Changing a nanobody against shikimate kinase

The target is shikimate kinase from Cytophagia, possibly a single domain of it: MQHLRLFLVGLAGSGKSTLGKQLAERLGAPFYDLDSQIENRVGMSIPEYFSQQGQANFRIQESECLNELIATQDSFVLATGGGAPCFHFNMDAMNEHGTTIYLDVNPGDLALRILEDGVENRPLLKSYDQQDLIAEIRAMKEKRQGFYQQAQIKIRDNQITVDMIVSELKSAGKL

The starting binder is a nanobody, numbered sequentially along its chain like the target: EVQLVESGGGLVQAGGSLRLSCVASGILHSMDDMAWYRQPPGNERDWVATIDFLYISYADSVKGRFTVSRDNAKNTLYLQMNSLEPEDTATYYCWDELEDIWGQGTLVTVSS

The predicted pose of the binder on its target:
């Protein structure tokens, strides 16, 4: 079990970081958050980087950071940003060099999580009622689904747990 | 097979406003992971704004004056441009990053 690279993919709010930390602790592996690794690499926050360098340059940094982790680290659990699988053949790289796990939380449950976390902190969401937010999340999921469905492990549940992830990894012969 | 068509450009006086539209054709399109760029005459294409589901980011030169919005039901991305300055003169493009598709652009000319 020395070369265990696990990549968590899915929409924002699906629990990638929380479950990723718990999974890494359970397996005795390092945990990384790709967005944090990008911020360390560029020396500023992601919002600052977007403001200065724009969207296309961020995606380049995201891909380079991912490939650097793959090249230098033999074992980890990596929480990826929701868009990371969708650009620069990142999903292919993750599937080639480790095991991808799609945390498939339905749009209705994601909407509730986003609303509870703070509409006040996200002024863009002020004008959405719950139905509108669910529709926006569904549209984003459909646009990205072709990438997420390439994951080797897919877990669809309202309340995904580390035990479920470990069980699926064992069933697939990855543990 | 996804096409982007910008519209709403034109000639406007300094201090004026315009609203640009970017309409996507194609099946099942989310107006997410998209950006507005502009190309001033004789210059390189500059980033203006990005929309990523929960976040909208703006270039410093347009913050407070430009607002991005979307209507996924209409497959449309909007750029509301207020307090226009002559330096905002450019051809404005929308870009769908996931599909790597650019529109043909719409010209905005801001006269002094």
């Amino acid at each position: 079990m020395q070369h265990l690279r696990l990549f968590l993919v899915g929409l924002a709010g699906s629990g990638k970081s929380t479950l990723g930390k718990q999974l890494a602790e359970r397996l005795g592996a390092p945990f990384y958050d790709l967005d944090s690794q990008i911020e360390n690499r560029v020396g500023m926050s992601i919002p600052e980087y977007f403001s200065q360098q724009g969207q296309a340059n961020f995606r380049i940094q995201e891909s380079e950071c991912l490939n650097e982790l793959i090249a230098t680290q033999d074992s980890f659990v990596l929480a990826t940003g929701g868009g990371a699988p969708c650009f620069h053949f990142n999903m292919d790289a993750m599937n080639e060099h480790g095991t991808t796990i799609y945390l498939d939380v339905n749009p209705g449950d994601l909407a509730l999580r986003i609303l509870e976390d703070g509409v006040e902190n996200r002024p863009l969401l002020k004008s959405y009622d719950q139905q509108d937010l669910i529709a926006e999340i569904r549209a984003m999921k459909e646009k990205r689904q072709g990438f997420y469905q390439q994951a080797q492990i897919k877990i669809r549940d309202n309340q995904i747990t580390v035990d479920m992830i470990v069980s699926e990894l064992k069933s697939a012969g990855k543990l | 097979e996804v096409q982007l068509v910008e519209s709403g450009g034109g000639l406007v006086q300094a201090g004026g406003s315009l609203r640009l539209s970017c309409v996507a054709s194609g099946i099942l399109h989310s107006m997410d992971d998209m950006a507005w760029y502009r190309q001033p005459p004789g210059n390189e294409r500059d980033w203006v704004a990005t929309i990523d589901f929960l976040y909208i980011s703006y270039a410093d030169s347009v913050k407070g004056r430009f607002t991005v919005s979307r209507d996924n039901a209409k497959n449309t991305l909007y750029l509301q441009m207020n307090s226009l300055e002559p330096e905002d003169t450019a051809t404005y493009y929308c870009w769908d990053e996931l599909e790597d598709i650019w529109g043909q652009g719409t010209l905005v000319t801001v006269s002094s």

All structures and shifts in binding described here are computed predictions, and none has been measured.

What happens when the binder's methionine 34, in CDR1, changes to phenylalanine? The mutant scores level with the starting design, which remains the incumbent, or best design so far. Both side chains only graze the target's Gln55 and Lys143, so the ring seems to find little to do.

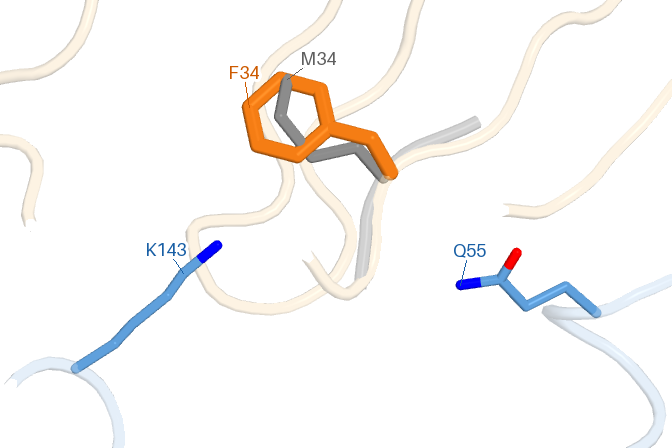
Methionine 34 to phenylalanine near the target's Gln55 and Lys143, with the old side chain gray, the new one orange and target residues blue. Each close-up shows one of several predicted models, with close polar atoms joined by dashes; only those that persist from model to model count as bonds in the text.

What about leucine 98 to proline, in CDR3? Predicted binding is weaker, and the incumbent stays. Leu98 nestles against the target's Cys86, Phe87, Lys143 and Phe147, a largely hydrophobic patch. The mutant cannot be placed reliably, so its contacts are unknown, but proline may lack the reach or may bend the loop awkwardly.

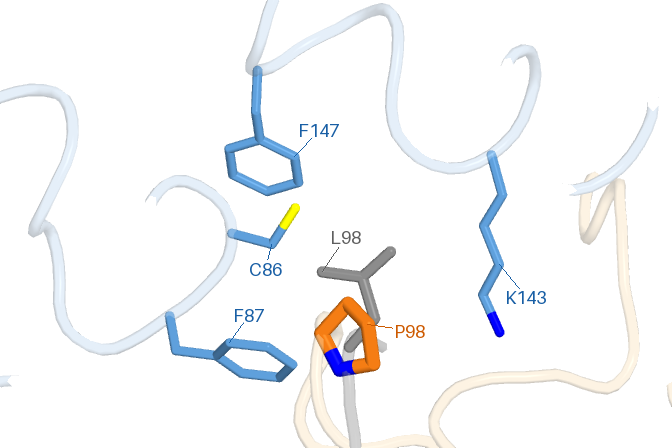
Leucine 98 to proline, with the target's Cys86, Phe87, Lys143 and Phe147.

How does aspartate 96 to lysine, also in CDR3, fare? By the model, this mutant is far less likely to bind, and it is dropped. Asp96 forms a salt bridge with the target's Lys143. The mutant's position is uncertain, but swapping that attraction for repulsion between two positive charges is a plausible cause.

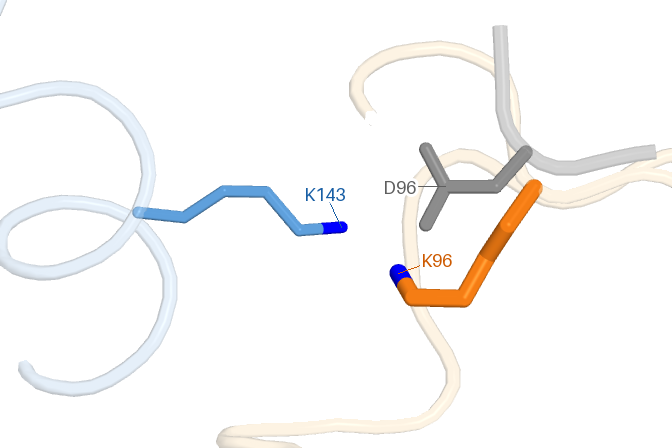
Aspartate 96 to lysine, with the target's Lys143.

What does leucine 98 to threonine do? It scores below the incumbent, so leucine is retained. Of leucine's four target partners, the shorter, more polar threonine keeps only Lys143. The binder's Ser30 also stops resting on Lys143, and its Asp33 loses a salt bridge to the target's Arg59. Both substitutions at 98 suggest that the patch needs a hydrophobic side chain long enough to reach it.

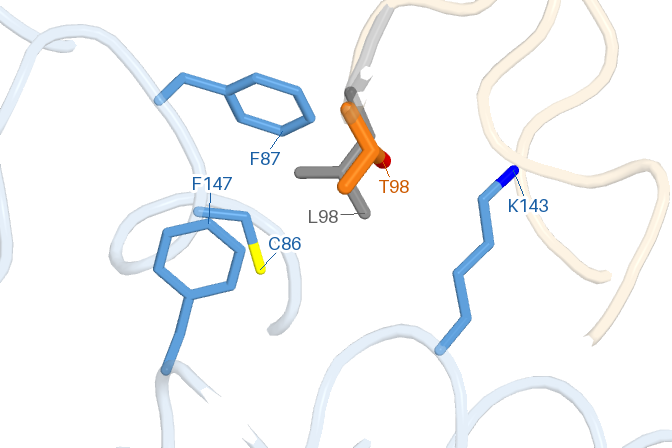
Leucine 98 to threonine, with the target's Cys86, Phe87, Lys143 and Phe147.

And tyrosine 55 to threonine, in CDR2? This mutant is superior by the score and becomes the incumbent. The tyrosine merely brushes the target's Arg122 and Leu124, and the threonine merely brushes its Asn121. Meanwhile the binder's Asp33 loses touch with the target's Arg59 and Phe87. The contacts do not explain the gain.

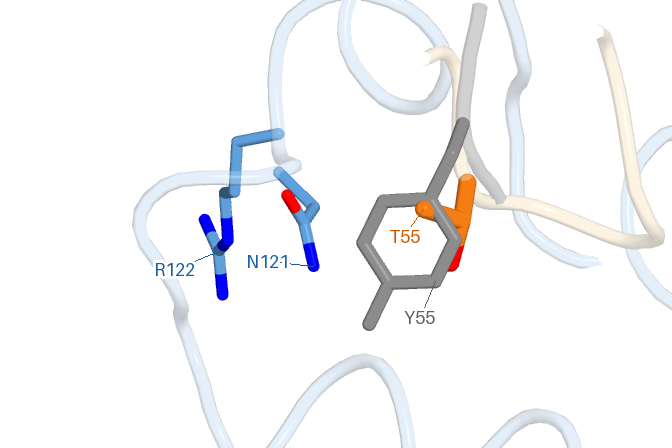
Tyrosine 55 to threonine, with the target's Asn121 and Arg122.

Does histidine 29 to tyrosine, in CDR1, make a difference? Predicted binding is essentially unchanged, and histidine stays. His29 leans on the target's Lys143, while tyrosine only skims that residue and Ala139. The histidine's contact therefore appears to contribute little.

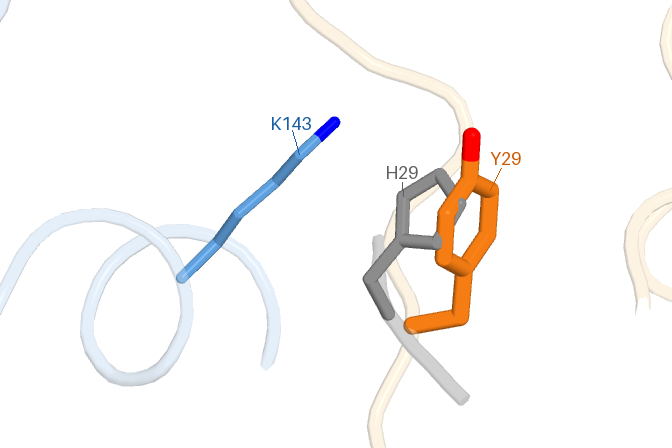
Histidine 29 to tyrosine, with the target's Lys143.

What comes of combining threonine 50 to histidine and leucine 54 to valine, both in CDR2, with aspartate 96 to threonine? The mutant scores far below the incumbent and is set aside. In the incumbent, Thr50 lies against the target's Phe50 and hydrogen-bonds to its Gln55. Leu54 meets the target's hydrophobic Ile114, Leu125 and Leu133, and Asp96 pairs with Lys143. The mutant has no dependable modelled arrangement, and any of the three changes could be responsible.

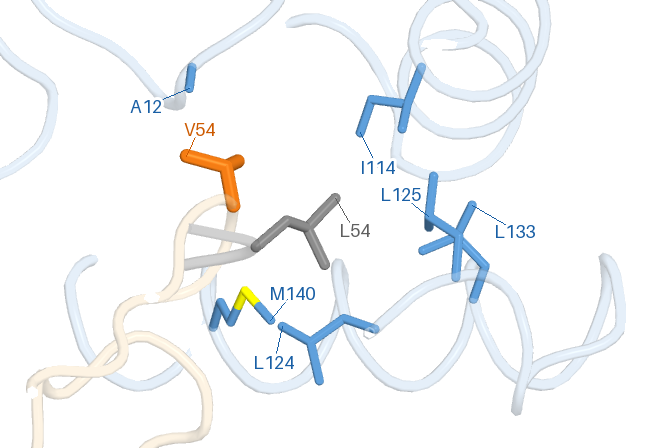
Leucine 54 to valine, laid onto the earlier design's pose, with the target's Ala12, Ile114, Leu124, Leu125, Leu133 and Met140.

How about tryptophan 95 to tyrosine, in CDR3? The two designs score about alike, so the incumbent holds. Trp95 touches the target's Gln55 and Ala56, whereas the smaller ring makes no lasting contact. The binder's Thr50 also slips off the target's Phe50, and its Glu97 loses a hydrogen bond to Gln55 and a salt bridge to Arg59. Why these losses cost so little is unclear.

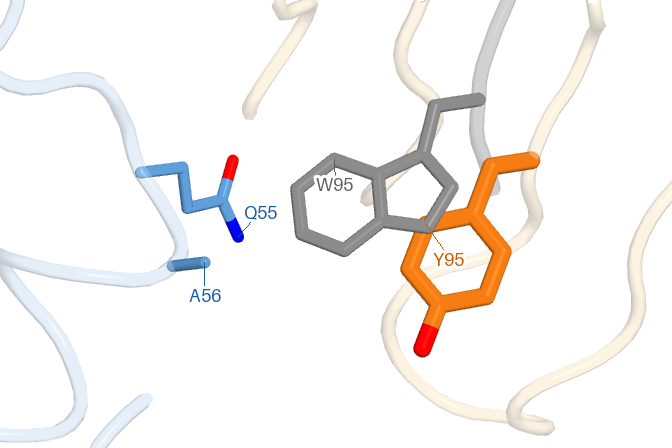
Tryptophan 95 to tyrosine, with the target's Gln55 and Ala56.

What follows from serine 57 to tyrosine, in CDR2? Predicted binding is stronger, and the mutant takes over as incumbent. Ser57 has no persistent partner at this stage, but tyrosine reaches Pro47 and Phe50 on a target helix. Aromatic rings sit well against proline and other aromatics, so the newly covered surface probably accounts for the gain.

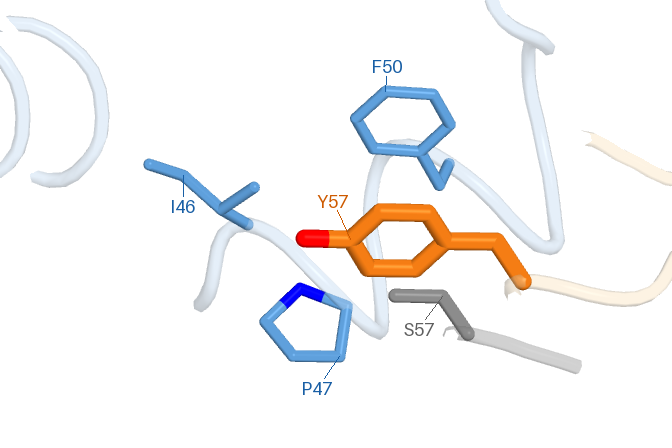
Serine 57 to tyrosine, with the target's Ile46, Pro47 and Phe50.

Where does aspartate 96 to glutamate land? It roughly ties with the incumbent, which keeps its aspartate. The longer acid preserves the salt bridge to the target's Lys143. Elsewhere, the binder's His29 picks up the target's Glu142, and its Leu98 lets go of Phe147. Set beside the lysine mutant, this suggests that charge matters more than length at 96.

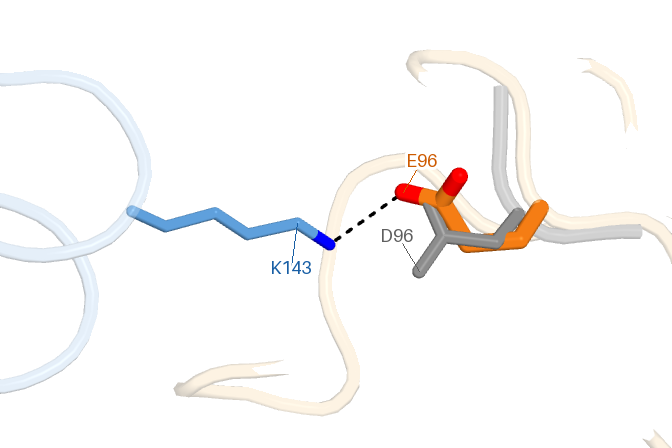
Aspartate 96 to glutamate, with the target's Lys143.

What is the effect of threonine 50 to valine? The mutant is inferior by the score and is not kept. Valine has nearly the same shape and still touches the target's Phe50 and Gln55, but it has no hydroxyl to hydrogen-bond with Gln55. The binder's Glu97 also stops lying against the target's Arg59. New hydrogen bonds, from the binder's Ser30 to Glu136 and its Tyr58 backbone to Ser51, apparently do not compensate. The missing hydroxyl is the likeliest cause.

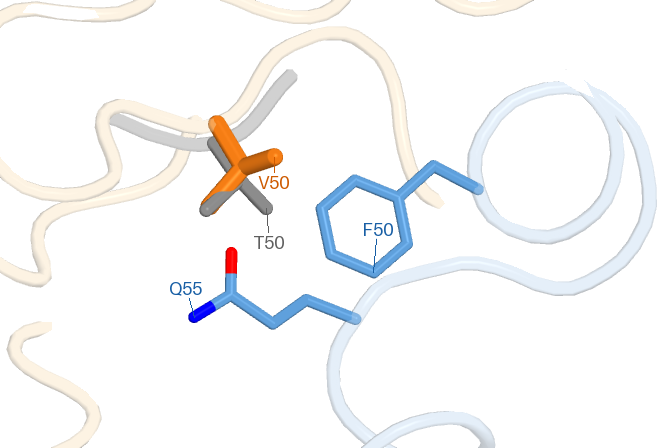
Threonine 50 to valine, with the target's Phe50 and Gln55.

How does isoleucine 56 to threonine, in CDR2, compare? The model rates it more likely to bind, making it the new incumbent. Both residues rest on the target's Leu124, but the binder's Leu54 now forms a backbone-to-backbone hydrogen bond with that leucine. The binder's Leu28 and His29 also gain contact with the target's Lys143 and Glu142 respectively, while its Arg70 loses a hydrogen bond to Tyr128. The smaller side chain may let CDR2 settle more snugly against the target's loop.

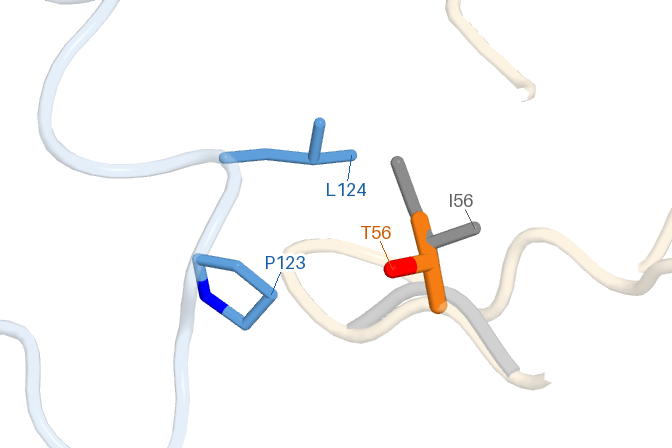
Isoleucine 56 to threonine, with the target's Pro123 and Leu124.

What does histidine 29 to tyrosine do in this new setting? Again predicted binding hardly moves, and the incumbent stands. Histidine now touches the target's Glu142 and Lys143, and tyrosine keeps only Lys143. The position seems indifferent to which ring it carries.

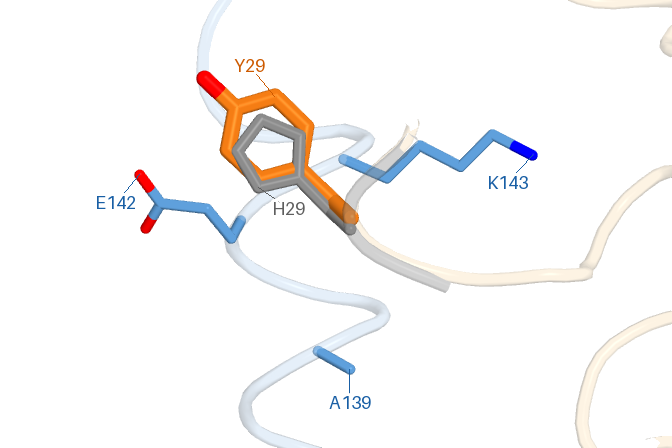
Histidine 29 to tyrosine, with the target's Ala139, Glu142 and Lys143.

What about alanine 35 to leucine, in CDR1? Predicted binding is much weaker, so alanine remains. Ala35 just grazes the target's Gln55, and leucine makes fuller contact with it. However, the binder's Leu28 and His29 come away from Lys143, and its Thr50 from the target's Phe50. The extra bulk probably acts as a wedge, gaining a local contact while disturbing the wider fit.

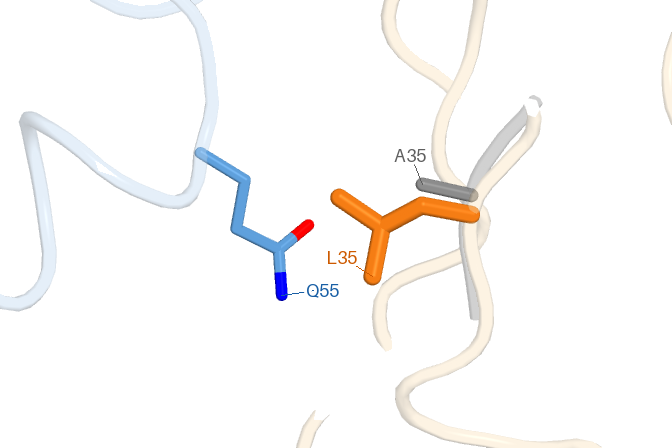
Alanine 35 to leucine, with the target's Gln55.

What happens with histidine 29 to arginine, threonine 55 to isoleucine and glutamate 97 to proline together? The mutant scores above the incumbent and replaces it, so all three changes carry forward. In CDR2, Ile55 trades threonine's hydrogen bond to the backbone of the target's Asn121 for contact with Arg122. In CDR3, Pro97 keeps the target's Phe87 but gives up glutamate's hydrogen bond to Gln55 and salt bridge to Arg59. In CDR1, Arg29 gives up histidine's contacts with Glu142 and Lys143 and brings a positive charge close to that lysine, which is normally unfavorable.

Around them, the binder's Ser30 gains a hydrogen bond to the target's Glu136. Its Asp33 leaves Arg59 and Phe87 to lie against Lys143, adding a backbone hydrogen bond, while its Leu28 leaves Lys143. The overall rearrangement may outweigh the losses, but no single change can be credited.

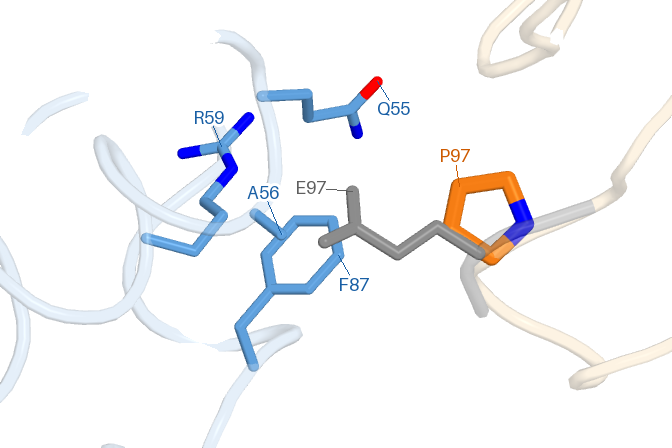
Glutamate 97 to proline, with the target's Gln55, Ala56, Arg59 and Phe87.

How does leucine 54 to valine fare on its own? By the model, it is much less likely to bind, and leucine stays. Leu54 now lies against the target's Arg122 and Tyr128, whereas valine touches Arg122 and Leu125. The binder's Ser30 loses its bond to Glu136 and its Asp33 loses its hold on Lys143, despite new contacts from its Ser30, Phe53 and Tyr58. Leucine's extra reach seems to help seat the whole binder. This change may also have hurt the earlier triple mutant that contained it.

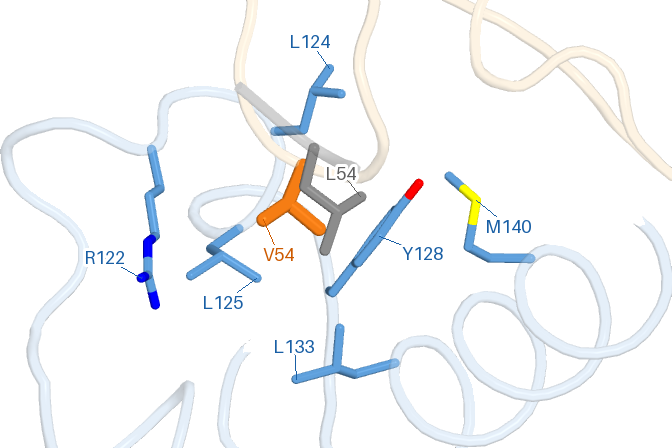
Leucine 54 to valine, with the target's Arg122, Leu124, Leu125, Tyr128, Leu133 and Met140.

What results from phenylalanine 53 to leucine, isoleucine 55 to methionine and tyrosine 57 to threonine, all in CDR2? The mutant is far inferior by the score, and the incumbent is unchanged. Phe53 fits among the target's Leu11, Ala12, Ile114 and Met140, with a backbone hydrogen bond to Arg122, but leucine meets only Ile137 and Met140. Met55 only skims the target's Arg122 and Leu124, and Thr57 loses Pro47 and scarcely reaches Phe50. The binder's Ser30 and Asp33 again lose their bonds to Glu136 and Lys143, although Ser30 gains contact with Lys143 and Trp95 with Ala56. Reduced hydrophobic contact is a reasonable explanation, but the blame cannot be divided among the changes.

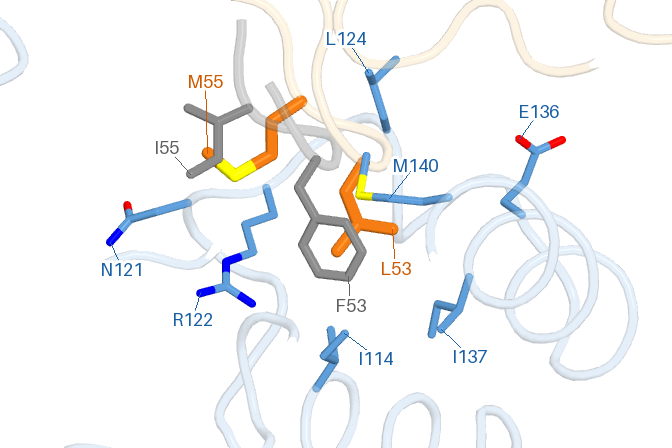
Phenylalanine 53 to leucine and isoleucine 55 to methionine, with the target's Ile114, Asn121, Arg122, Leu124, Glu136, Ile137 and Met140.

The best design overall differs from the start by carrying Arg29, Ile55, Thr56, Tyr57 and Pro97. Its predicted binding is much stronger than the starting design's, and its interface is modelled with confidence. Its sequence is: EVQLVESGGGLVQAGGSLRLSCVASGILRSMDDMAWYRQPPGNERDWVATIDFLITYYADSVKGRFTVSRDNAKNTLYLQMNSLEPEDTATYYCWDPLEDIWGQGTLVTVSS

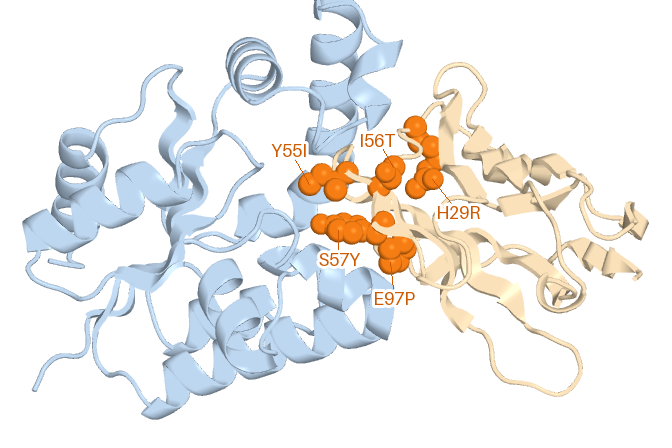
The whole final complex, with the target pale blue, the binder pale orange and side chains that differ from the start as orange spheres.

Against this target, the predictions favor a binder that answers positive charges with acids. Binder position 96 pairs with the target's Lys143 as either aspartate or glutamate. The binder's Asp33 and Asp52 pair with Arg144, and Asp52 also with Arg59, although neither acid was varied. Nor were the framework residues that support the interface: Trp47 and Asp60 around the target's Ser51, and Arg70 and Asn72 at its Glu136.

The predictions also favor hydrophobic side chains with enough reach: leucine at binder position 98 for the target's Cys86 and Phe87, leucine at 54 for Arg122 and Tyr128, and tyrosine at 57 for Pro47 and Phe50. Phenylalanine at 53 looks well suited to the pocket by Ile114 and Met140, though it was never changed alone. Threonine is preferred at 50, where its hydroxyl bonds to the target's Gln55, and at 56, beside Leu124. Binder positions 29, 34 and 95 tolerate the aromatic swaps tried. The changes to avoid, by the model, are a positive charge at 96, added bulk at 35, loss of the hydroxyl at 50, and shorter side chains at 54 or 98.